# Designing an antibody against ORF51

The target is ORF51 from Nitrosopumilaceae spindle-shaped virus, possibly just one domain of it. Its site consists mostly of loops rich in lysines and acidic residues.

Target sequence: MNLQEIENCIIAVKPTMKEEFQAHFLRAICESENFEDSKPNIQKRMMELYPTKIGYNWASCPVWKAVLNKQCPSKEKLFSFDKKTKVYKMNNDEPITEAQREKLIGLVRDLLK

Starting antibody Fv: VH: EVQLVQSGAEVKKPGASVKVSCKASGYTITDYNMYWVRQAPGQGLEWIGEIHLRYDKINFNEKFKSRATLTVDTSTSTAYLELSSLRSEDTAVYYCARGTGGSYWGQGTLVTVSS VL: DIQMTQSPSSLSASVGDRVTITCKASQNIDDDLAWFQQKPGKAPKGLIRSADSLKSGVPSRFSGSGSGTDFTLTISSLQPEDFATYYCQQSDSDEDTFGQGTKVEIK

Computed backbone of the complex, before any changes:
């Protein structure tokens, strides 16, 4: 996916009632090195970012990935999971600069307002 | 712009070794796995193996496991395939390719093995 | 290792035809299947990943479907530039494998 497609996918996310977890998951990935991380690290980062939030179902990373991919207007999937490395990765075609990262994080924060 | 640029064509005798280079630019080479694939003349694609330095993973097609070596020099952003004990059936175009996050391929390196 | 069998090995079709290529895995690979296009003298080009995820810049006439063991690449209206050889690749196991390829020729 190019950057514009990624931005459009983030804007299209529609958290359901009590479903801000998709936005928390998405922010944890956007803050990770190379826009990828393992389930334990994603879990740790989400708890660091949202320390008062409880009730995360940590078996739900595949569900959050699937929901985010389904909401994305692109024919490309926003996320993949690599069975060899156990890593969830955003499918960016080109490296994302730090300025672009900050813009994506801003879009994710707007989902929670 | 992401690019993979491979070393030039090689002619080898049976029993020799070859080392094909693949220089990556436009991204950090350790962030993605690197595949190696070959194609004999008039034949299909054959997967050789992969290396992913971030996760310390190297996997091989069993056919090549005893003869192939995959390395990466992070200081030059260059991946290498070394294939030893060459035979005439190793004559092929050898490709490097980046995995996840787009499909980028090198231009190919022709290796010819003949007596 | 996981063996990938493509059908047909070759086909001839006219511009505008609907073309369907199948790929069968020897065991369940979930959706860990990619499709590639290769023109003579060129490196392969990725078309589809994760069975049905179309790569950016690939024309919308290309689509993928399937999961488990049976997968399909469809070209809804064949164009002159689609004359190529197509390969499937599984990445479910530590050892990836390609199908044998399907050559698409224009009548």
């Amino acid at each position: 996916m190019n950057l514009q497609e990624i931005e459009n996918c983030i804007i299209a996310v529609k958290p359901t009632m009590k479903e801000e977890f998709q936005a928390h998951f998405l922010r944890a990935i956007c803050e990770s090195e190379n826009f990828e991380d393992s389930k334990p690290n994603i879990q740790k980062r989400m708890m660091e970012l949202y320390p008062t939030k409880i009730g995360y179902n940590w078996a739900s990373c595949p569900v959050w990935k699937a929901v985010l991919n389904k909401q994305c207007p692109s024919k490309e999937k926003l996320f993949s999971f690599d069975k060899k490395t156990k890593v969830y990765k955003m499918n960016n075609d080109e490296p994302i600069t730090e300025a672009q990262r900050e813009k994506l994080i801003g879009l994710v924060r707007d989902l929670l307002k | 712009e992401v690019q993979l640029v491979q070393s030039g064509a090689e002619v080898k005798k049976p029993g020799a070794s070859v080392k094909v280079s693949c220089k990556a630019s436009g991204y950090t080479i350790t962030d993605y796995n690197m595949y190696w694939v070959r194609q004999a003349p008039g034949q299909g694609l054959e997967w050789i193996g992969e290396i992913h330095l971030r996760y310390d993973k190297i996997n091989f097609n069993e056919k090549f496991k005893s003869r192939a070596t995959l390395t990466v020099d992070t200081s030059t952003s260059t991946a290498y395939l070394e294939l030893s004990s060459l035979r005439s059936e190793d004559t092929a175009v050898y490709y490097c390719a980046r995995g996840t996050g787009g499909s980028y391929w090198g231009q190919g390196t022709l290796v010819t093995v003949s007596s | 290792d996981i063996q990938m069998t493509q059908s047909p090995s070759s086909l001839s079709a006219s511009v505008g035809d609907r073309v369907t290529i199948t790929c069968k895995a020897s065991q369940n690979i979930d959706d860990d299947l990619a499709w590639f296009q290769q023109k003579p003298g060129k490196a392969p080009k990725g078309l589809i990943r994760s069975a049905d995820s179309l790569k950016s810049g690939v024309p919308s006439r290309f689509s993928g479907s399937g999961s488990g063991t049976d997968f399909t690449l469809t070209i809804s209206s064949l164009q002159p530039e689609d004359f190529a050889t197509y390969y499937c690749q599984q990445s479910d196991s530590d050892e990836d494998t390609f199908g044998q390829g399907t050559k698409v020729e224009i009548k």

All structures and binding outcomes here are computer predictions, not measurements. Antibody residues are marked HC (heavy chain) or LC (light chain) and numbered sequentially along each chain; unmarked residues belong to the target. Each round mutates the best design so far, called the parent.

## Round 1

Q: How does HC Y55P affect recognition of the target?

A: Predicted recognition suffers. This CDR-H2 tyrosine hydrogen-bonds to E36 and lies against T85 and V87. Proline lacks its hydroxyl and aromatic ring and may distort the loop, though the variant's pose is uncertain.

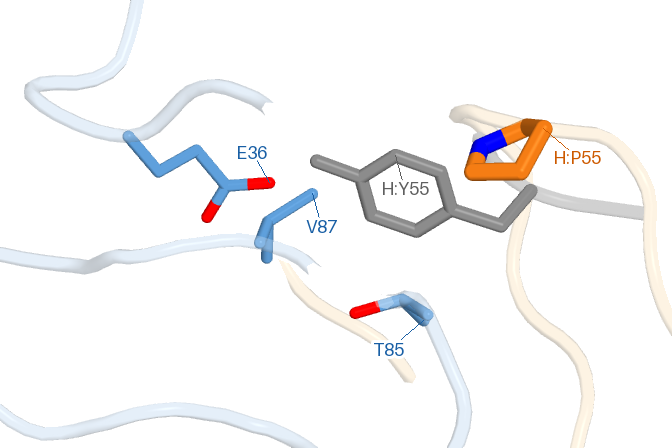
HC Y55P, with the old side chain gray, the new one orange, and target E36, T85 and V87 blue. Throughout, dashed lines are the polar contacts of just the one model drawn; the description keeps to bonds found in a majority of the models.

## Round 2

Q: HC D31Q/N59D with LC S53Q: gain, loss, or wash?

A: A predicted loss. In the parent, HC D31 meets N34, HC N59 grazes K84, and LC S53 hydrogen-bonds to the K77 backbone. The variant has no reliable pose, and no single mutation can be blamed.

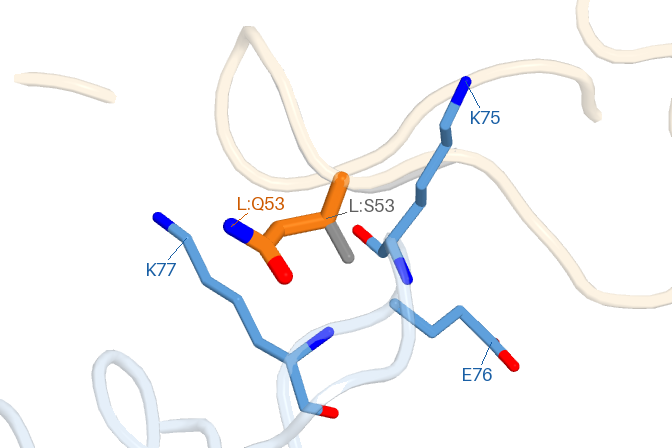
LC S53Q overlaid on the parent's pose, near K75, E76 and K77.

## Round 3

Q: Does HC G26V with LC D32E/L54W bind tighter or looser than the parent?

A: Looser, as modelled. HC G26 skims P95, LC D32 forms a salt bridge with K83, and LC L54 rests against K75. Every replacement is larger, so crowding is possible, but the new contacts are unresolved.

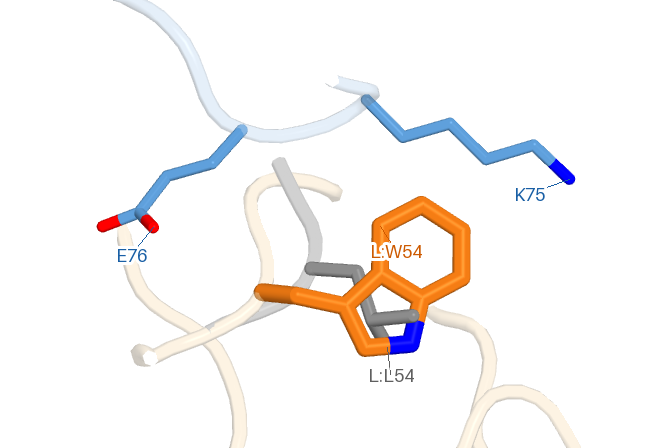
LC L54W beside K75 and E76.

## Round 4

Q: What does HC D31R do to recognition?

A: Recognition is predicted to suffer. This CDR-H1 aspartate touches N34 and hydrogen-bonds to it through the antibody's backbone. Arginine may be too long here, although no dependable pose confirms that.

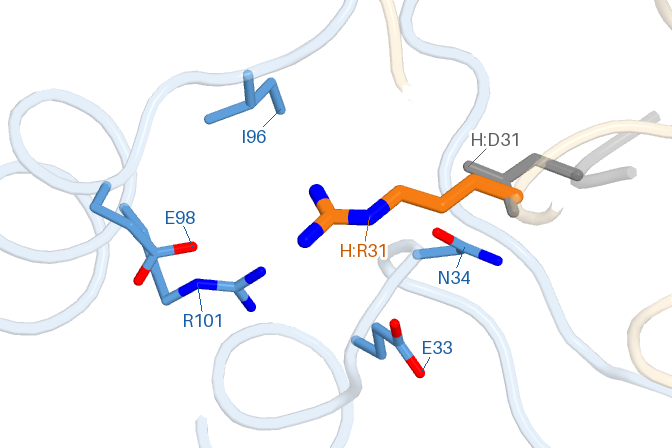
HC D31R with E33, N34 and R101.

## Round 5

Q: Is HC S103K a gain, a loss, or a wash?

A: A predicted gain. The CDR-H3 serine has no steady contact, whereas lysine reaches D93 and forms a salt bridge, probably helped by both length and charge. LC K55 also gains a salt bridge to E76. HC S103K is carried forward.

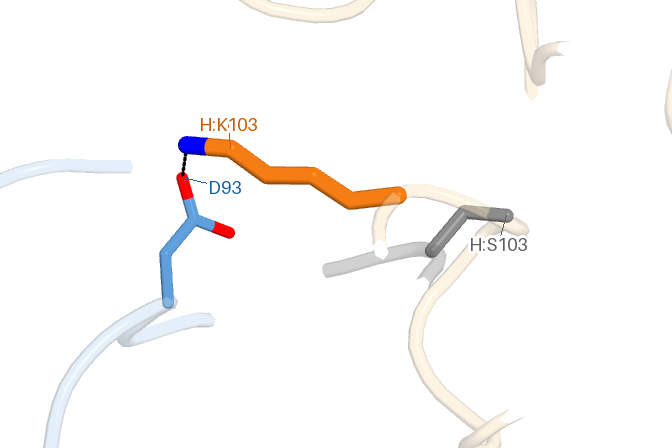
HC S103K beside D93.

## Round 6

Q: Is the HC R54Y variant a tighter or a looser binder?

A: Far looser, by prediction. The CDR-H2 arginine forms salt bridges with E33 and E36. Neutral tyrosine cannot, which likely explains the drop, though its placement is uncertain.

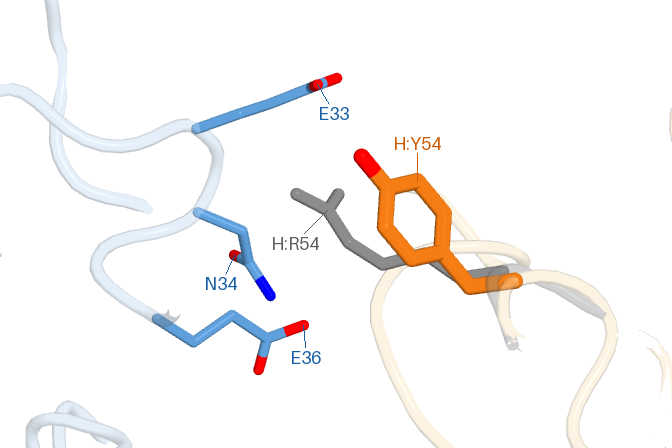
HC R54Y overlaid on the parent's pose, near E33, N34 and E36.

## Round 7

Q: How does recognition respond to LC D96Q?

A: Predicted recognition suffers greatly. This CDR-L3 aspartate pairs with K84. Glutamine is polar but uncharged, so the missing salt bridge is a plausible cause; no clear pose emerges.

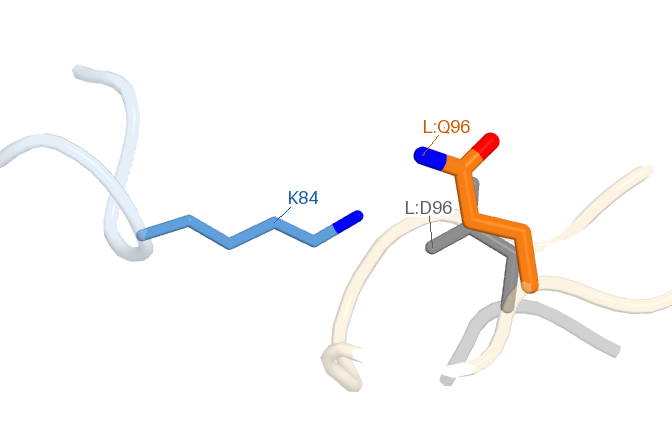
LC D96Q beside K84.

## Round 8

Q: HC Y32W/R54Y with LC S56K: gain, loss, or wash?

A: A large predicted loss. In the parent, HC Y32 contacts K89 and the N92 backbone, while LC S56 hydrogen-bonds to E5 and E76. The variant cannot be placed reliably. HC R54Y, already costly alone, could account for the result.

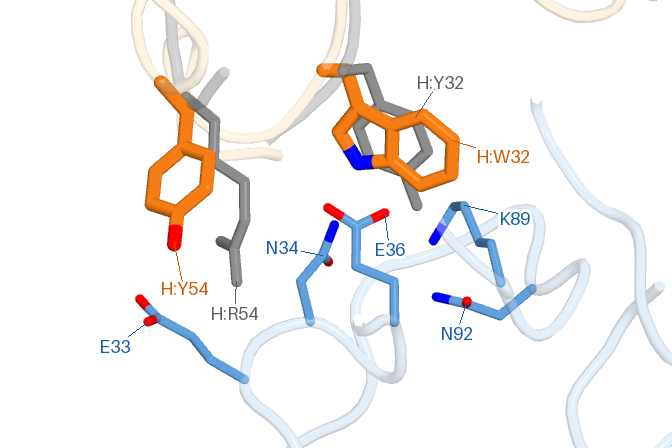
HC Y32W/R54Y overlaid on the parent's pose, near E33, E36, K89 and N92.

## Round 9

Q: Does LC S50N/S53Y/D94A make binding tighter or looser?

A: Much looser, as computed. Both CDR-L2 serines sit against K77, and LC S53 hydrogen-bonds to the K75 and K77 backbone. LC D94 only brushes K84. Larger side chains may crowd the K77 loop, but the pose is doubtful and no mutation is isolated.

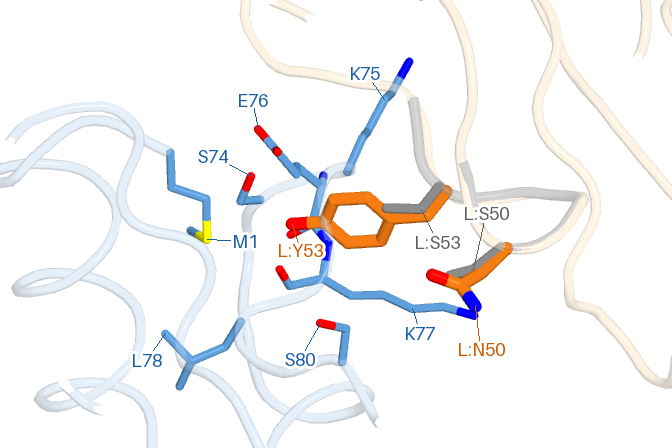
LC S50N/S53Y overlaid on the parent's pose, near K75, E76 and K77.

## Round 10

Q: What happens to recognition with HC D31E/Y55F and LC D96T?

A: It is predicted to suffer greatly. Phenylalanine lacks the hydroxyl that HC Y55 offers E36, threonine lacks the charge that LC D96 offers K84, and glutamate lengthens the side chain beside N34. Any could contribute; the new arrangement is unclear.

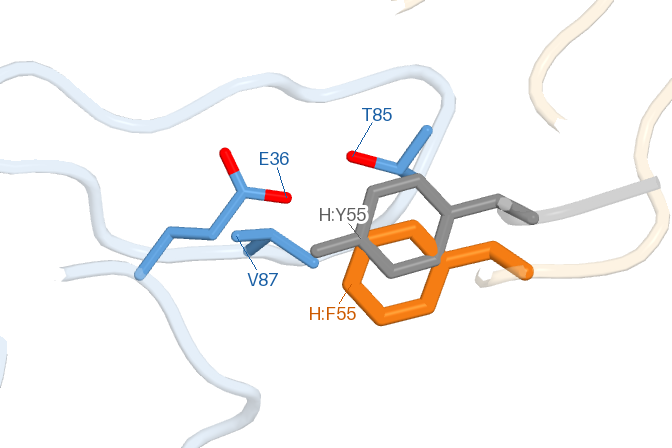
HC Y55F with E36, T85 and V87.

## Round 11

Q: A quick check on HC T100N: gain, loss, or wash?

A: A large predicted gain. The CDR-H3 threonine makes no lasting contact. Asparagine lightly touches S80, K89, N91 and N92, and HC Y104 settles against D93. An amide may suit these polar neighbours, but such faint contacts hardly explain the size of the gain. HC T100N joins the parent.

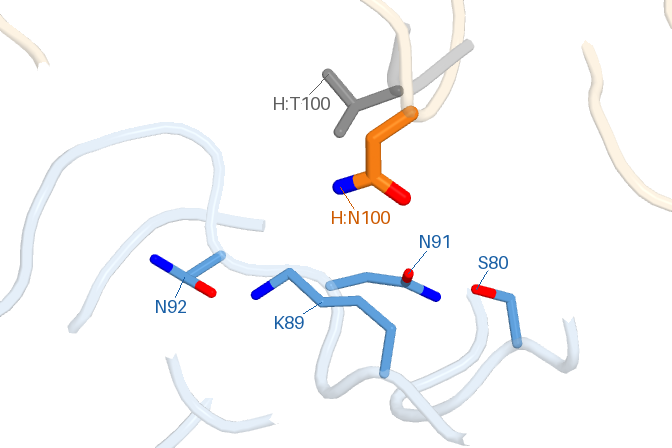
HC T100N among S80, K89, N91 and N92.

## Round 12

Q: Is HC D31S/Y104I with LC D30S tighter or looser than the parent?

A: Far looser, by prediction. HC S31 still hydrogen-bonds to N34, but HC I104 loses the tyrosine's contacts with D93 and E94. LC S30 trades a salt bridge to K83 for a hydrogen bond. These losses apparently outweigh new contacts from HC N100 to N92 and LC S50 to K77.

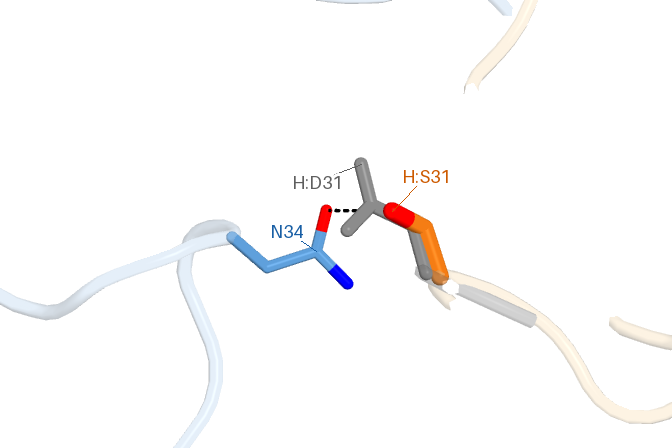
HC D31S beside N34.

## Round 13

Q: How do HC Y27G and LC L54T/S56R together affect recognition?

A: Modelled recognition suffers badly. HC Y27 leans on P95, LC L54 holds K75 and E76 through backbone hydrogen bonds, and LC S56 bonds to E5 and E76. Shrinking the tyrosine and leucine may cost nonpolar contact, but there is no trustworthy pose to check.

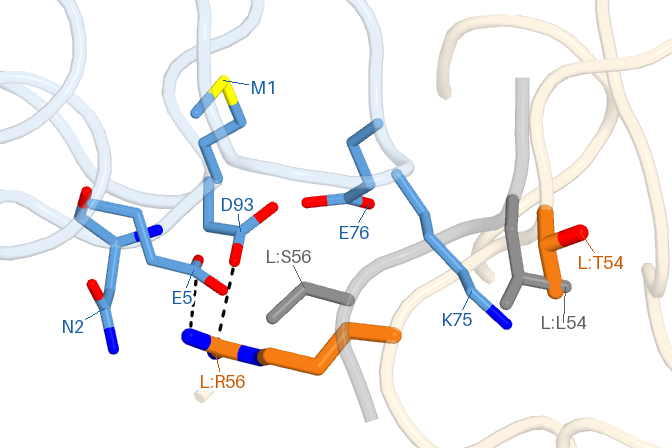
LC L54T/S56R near E5, K75 and E76.

## Round 14

Q: LC K55A: gain, loss, or wash?

A: A predicted loss. This CDR-L2 lysine forms salt bridges with E76 and D93, while alanine scarcely reaches E76. HC Y104 also slips off D93. New contacts from HC K57 to K84 and LC S50 to K77 seem not to compensate.

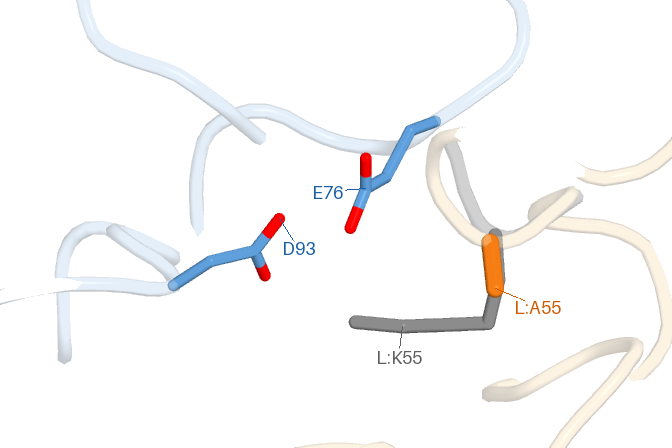
LC K55A with E76 and D93.

## Round 15

Q: Does the LC K55H variant bind tighter or looser?

A: Far looser, as modelled. Histidine, mostly neutral, also gives up the lysine's salt bridges. Contacts from HC Y104 to D93, LC D32 to K83 and LC L54 to E76 diminish, although LC R49 gains E76 and N91. The ring may disturb its neighbours more than alanine does.

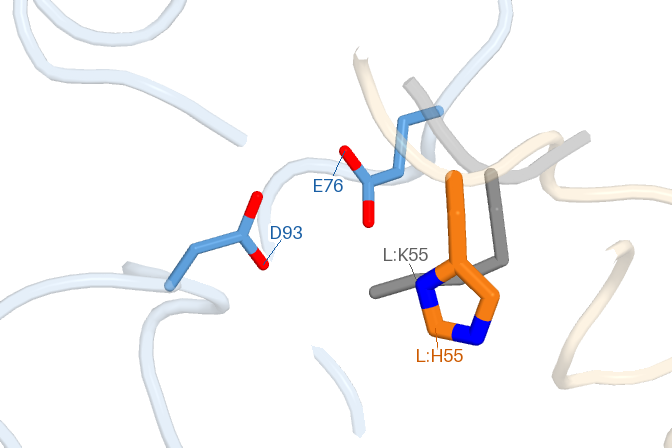
LC K55H with E76 and D93.

## Round 16

Q: What is the effect of HC Y104W on recognition?

A: Predicted recognition suffers. Tryptophan still lies against D93 but loses the hydrogen bond to E94, and HC K103 no longer nestles against D93. This CDR-H3 position seems to prefer tyrosine's hydroxyl and smaller ring.

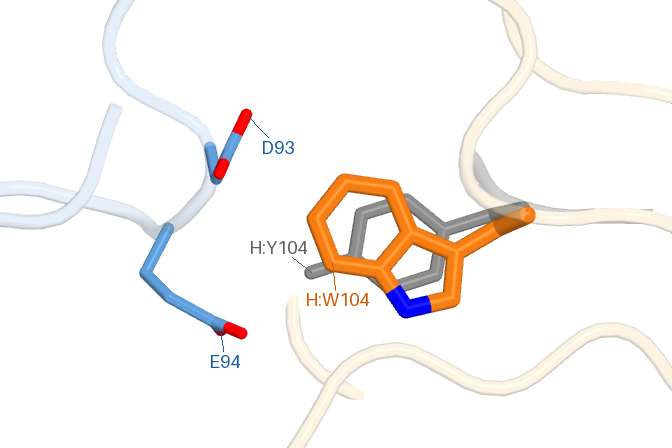
HC Y104W beside D93 and E94.

## Round 17

Q: HC D31H with LC S53G/K55A: gain, loss, or wash?

A: A predicted gain, and all three mutations are kept. HC H31 preserves the N34 contacts, while LC G53 loses the hydrogen bond to K77 and LC A55 loses the salt bridges. Elsewhere, hydrogen bonds form from HC V2 to E94 and HC N100 to N91, and break from LC L54 to E76 and LC S56 to E5. Since LC K55A alone is unfavorable, the benefit presumably comes from the other mutations or the combination. The contacts do not settle which.

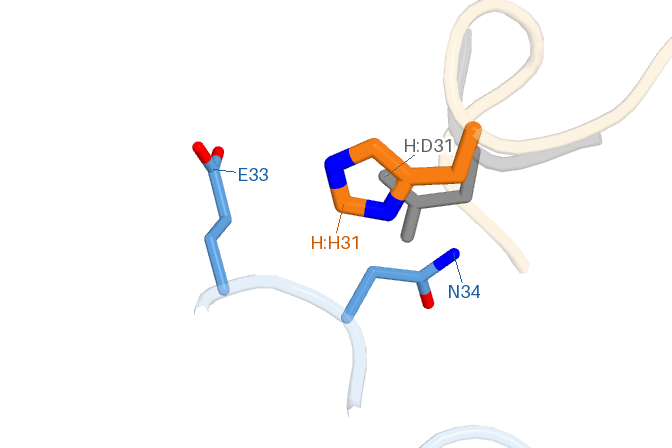
HC D31H beside E33 and N34.

## What this target wants

The best design carries HC D31H/T100N/S103K and LC S53G/K55A. It has a confidently modelled interface and is predicted to bind far better than the start.

Final sequences: VH: EVQLVQSGAEVKKPGASVKVSCKASGYTITHYNMYWVRQAPGQGLEWIGEIHLRYDKINFNEKFKSRATLTVDTSTSTAYLELSSLRSEDTAVYYCARGNGGKYWGQGTLVTVSS VL: DIQMTQSPSSLSASVGDRVTITCKASQNIDDDLAWFQQKPGKAPKGLIRSADGLASGVPSRFSGSGSGTDFTLTISSLQPEDFATYYCQQSDSDEDTFGQGTKVEIK

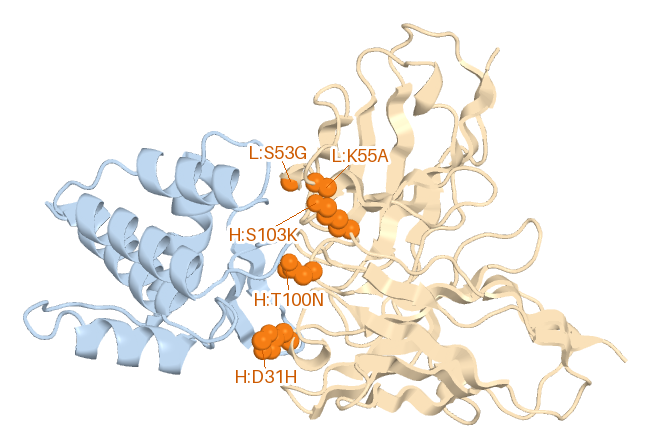
The final complex, with the target pale blue, the antibody pale orange and mutated side chains as orange spheres.

The predictions favor matching each charged patch with its opposite. Single mutations support arginine at HC 54 for E33 and E36, lysine at HC 103 for D93, and aspartate at LC 96 for K84. The modelled interface extends this pattern: HC E50 pairs with K84, LC D52 with K77, and LC D30, LC D32 and LC D92 with K83.

They also favor tyrosines at HC 55 and HC 104, each combining ring contact with a hydrogen bond to a target glutamate. Asparagine suits HC 100, where it ends up hydrogen-bonded to S80 and N91.

The predictions argue against neutralizing HC 54 or LC 96, and against proline at HC 55, arginine at HC 31, tryptophan at HC 104 and histidine at LC 55. Less certainly, they discourage added bulk in CDR-L2 facing K75 to K77. Glycine at LC 53, alanine at LC 55 and histidine at HC 31 are supported only as a set.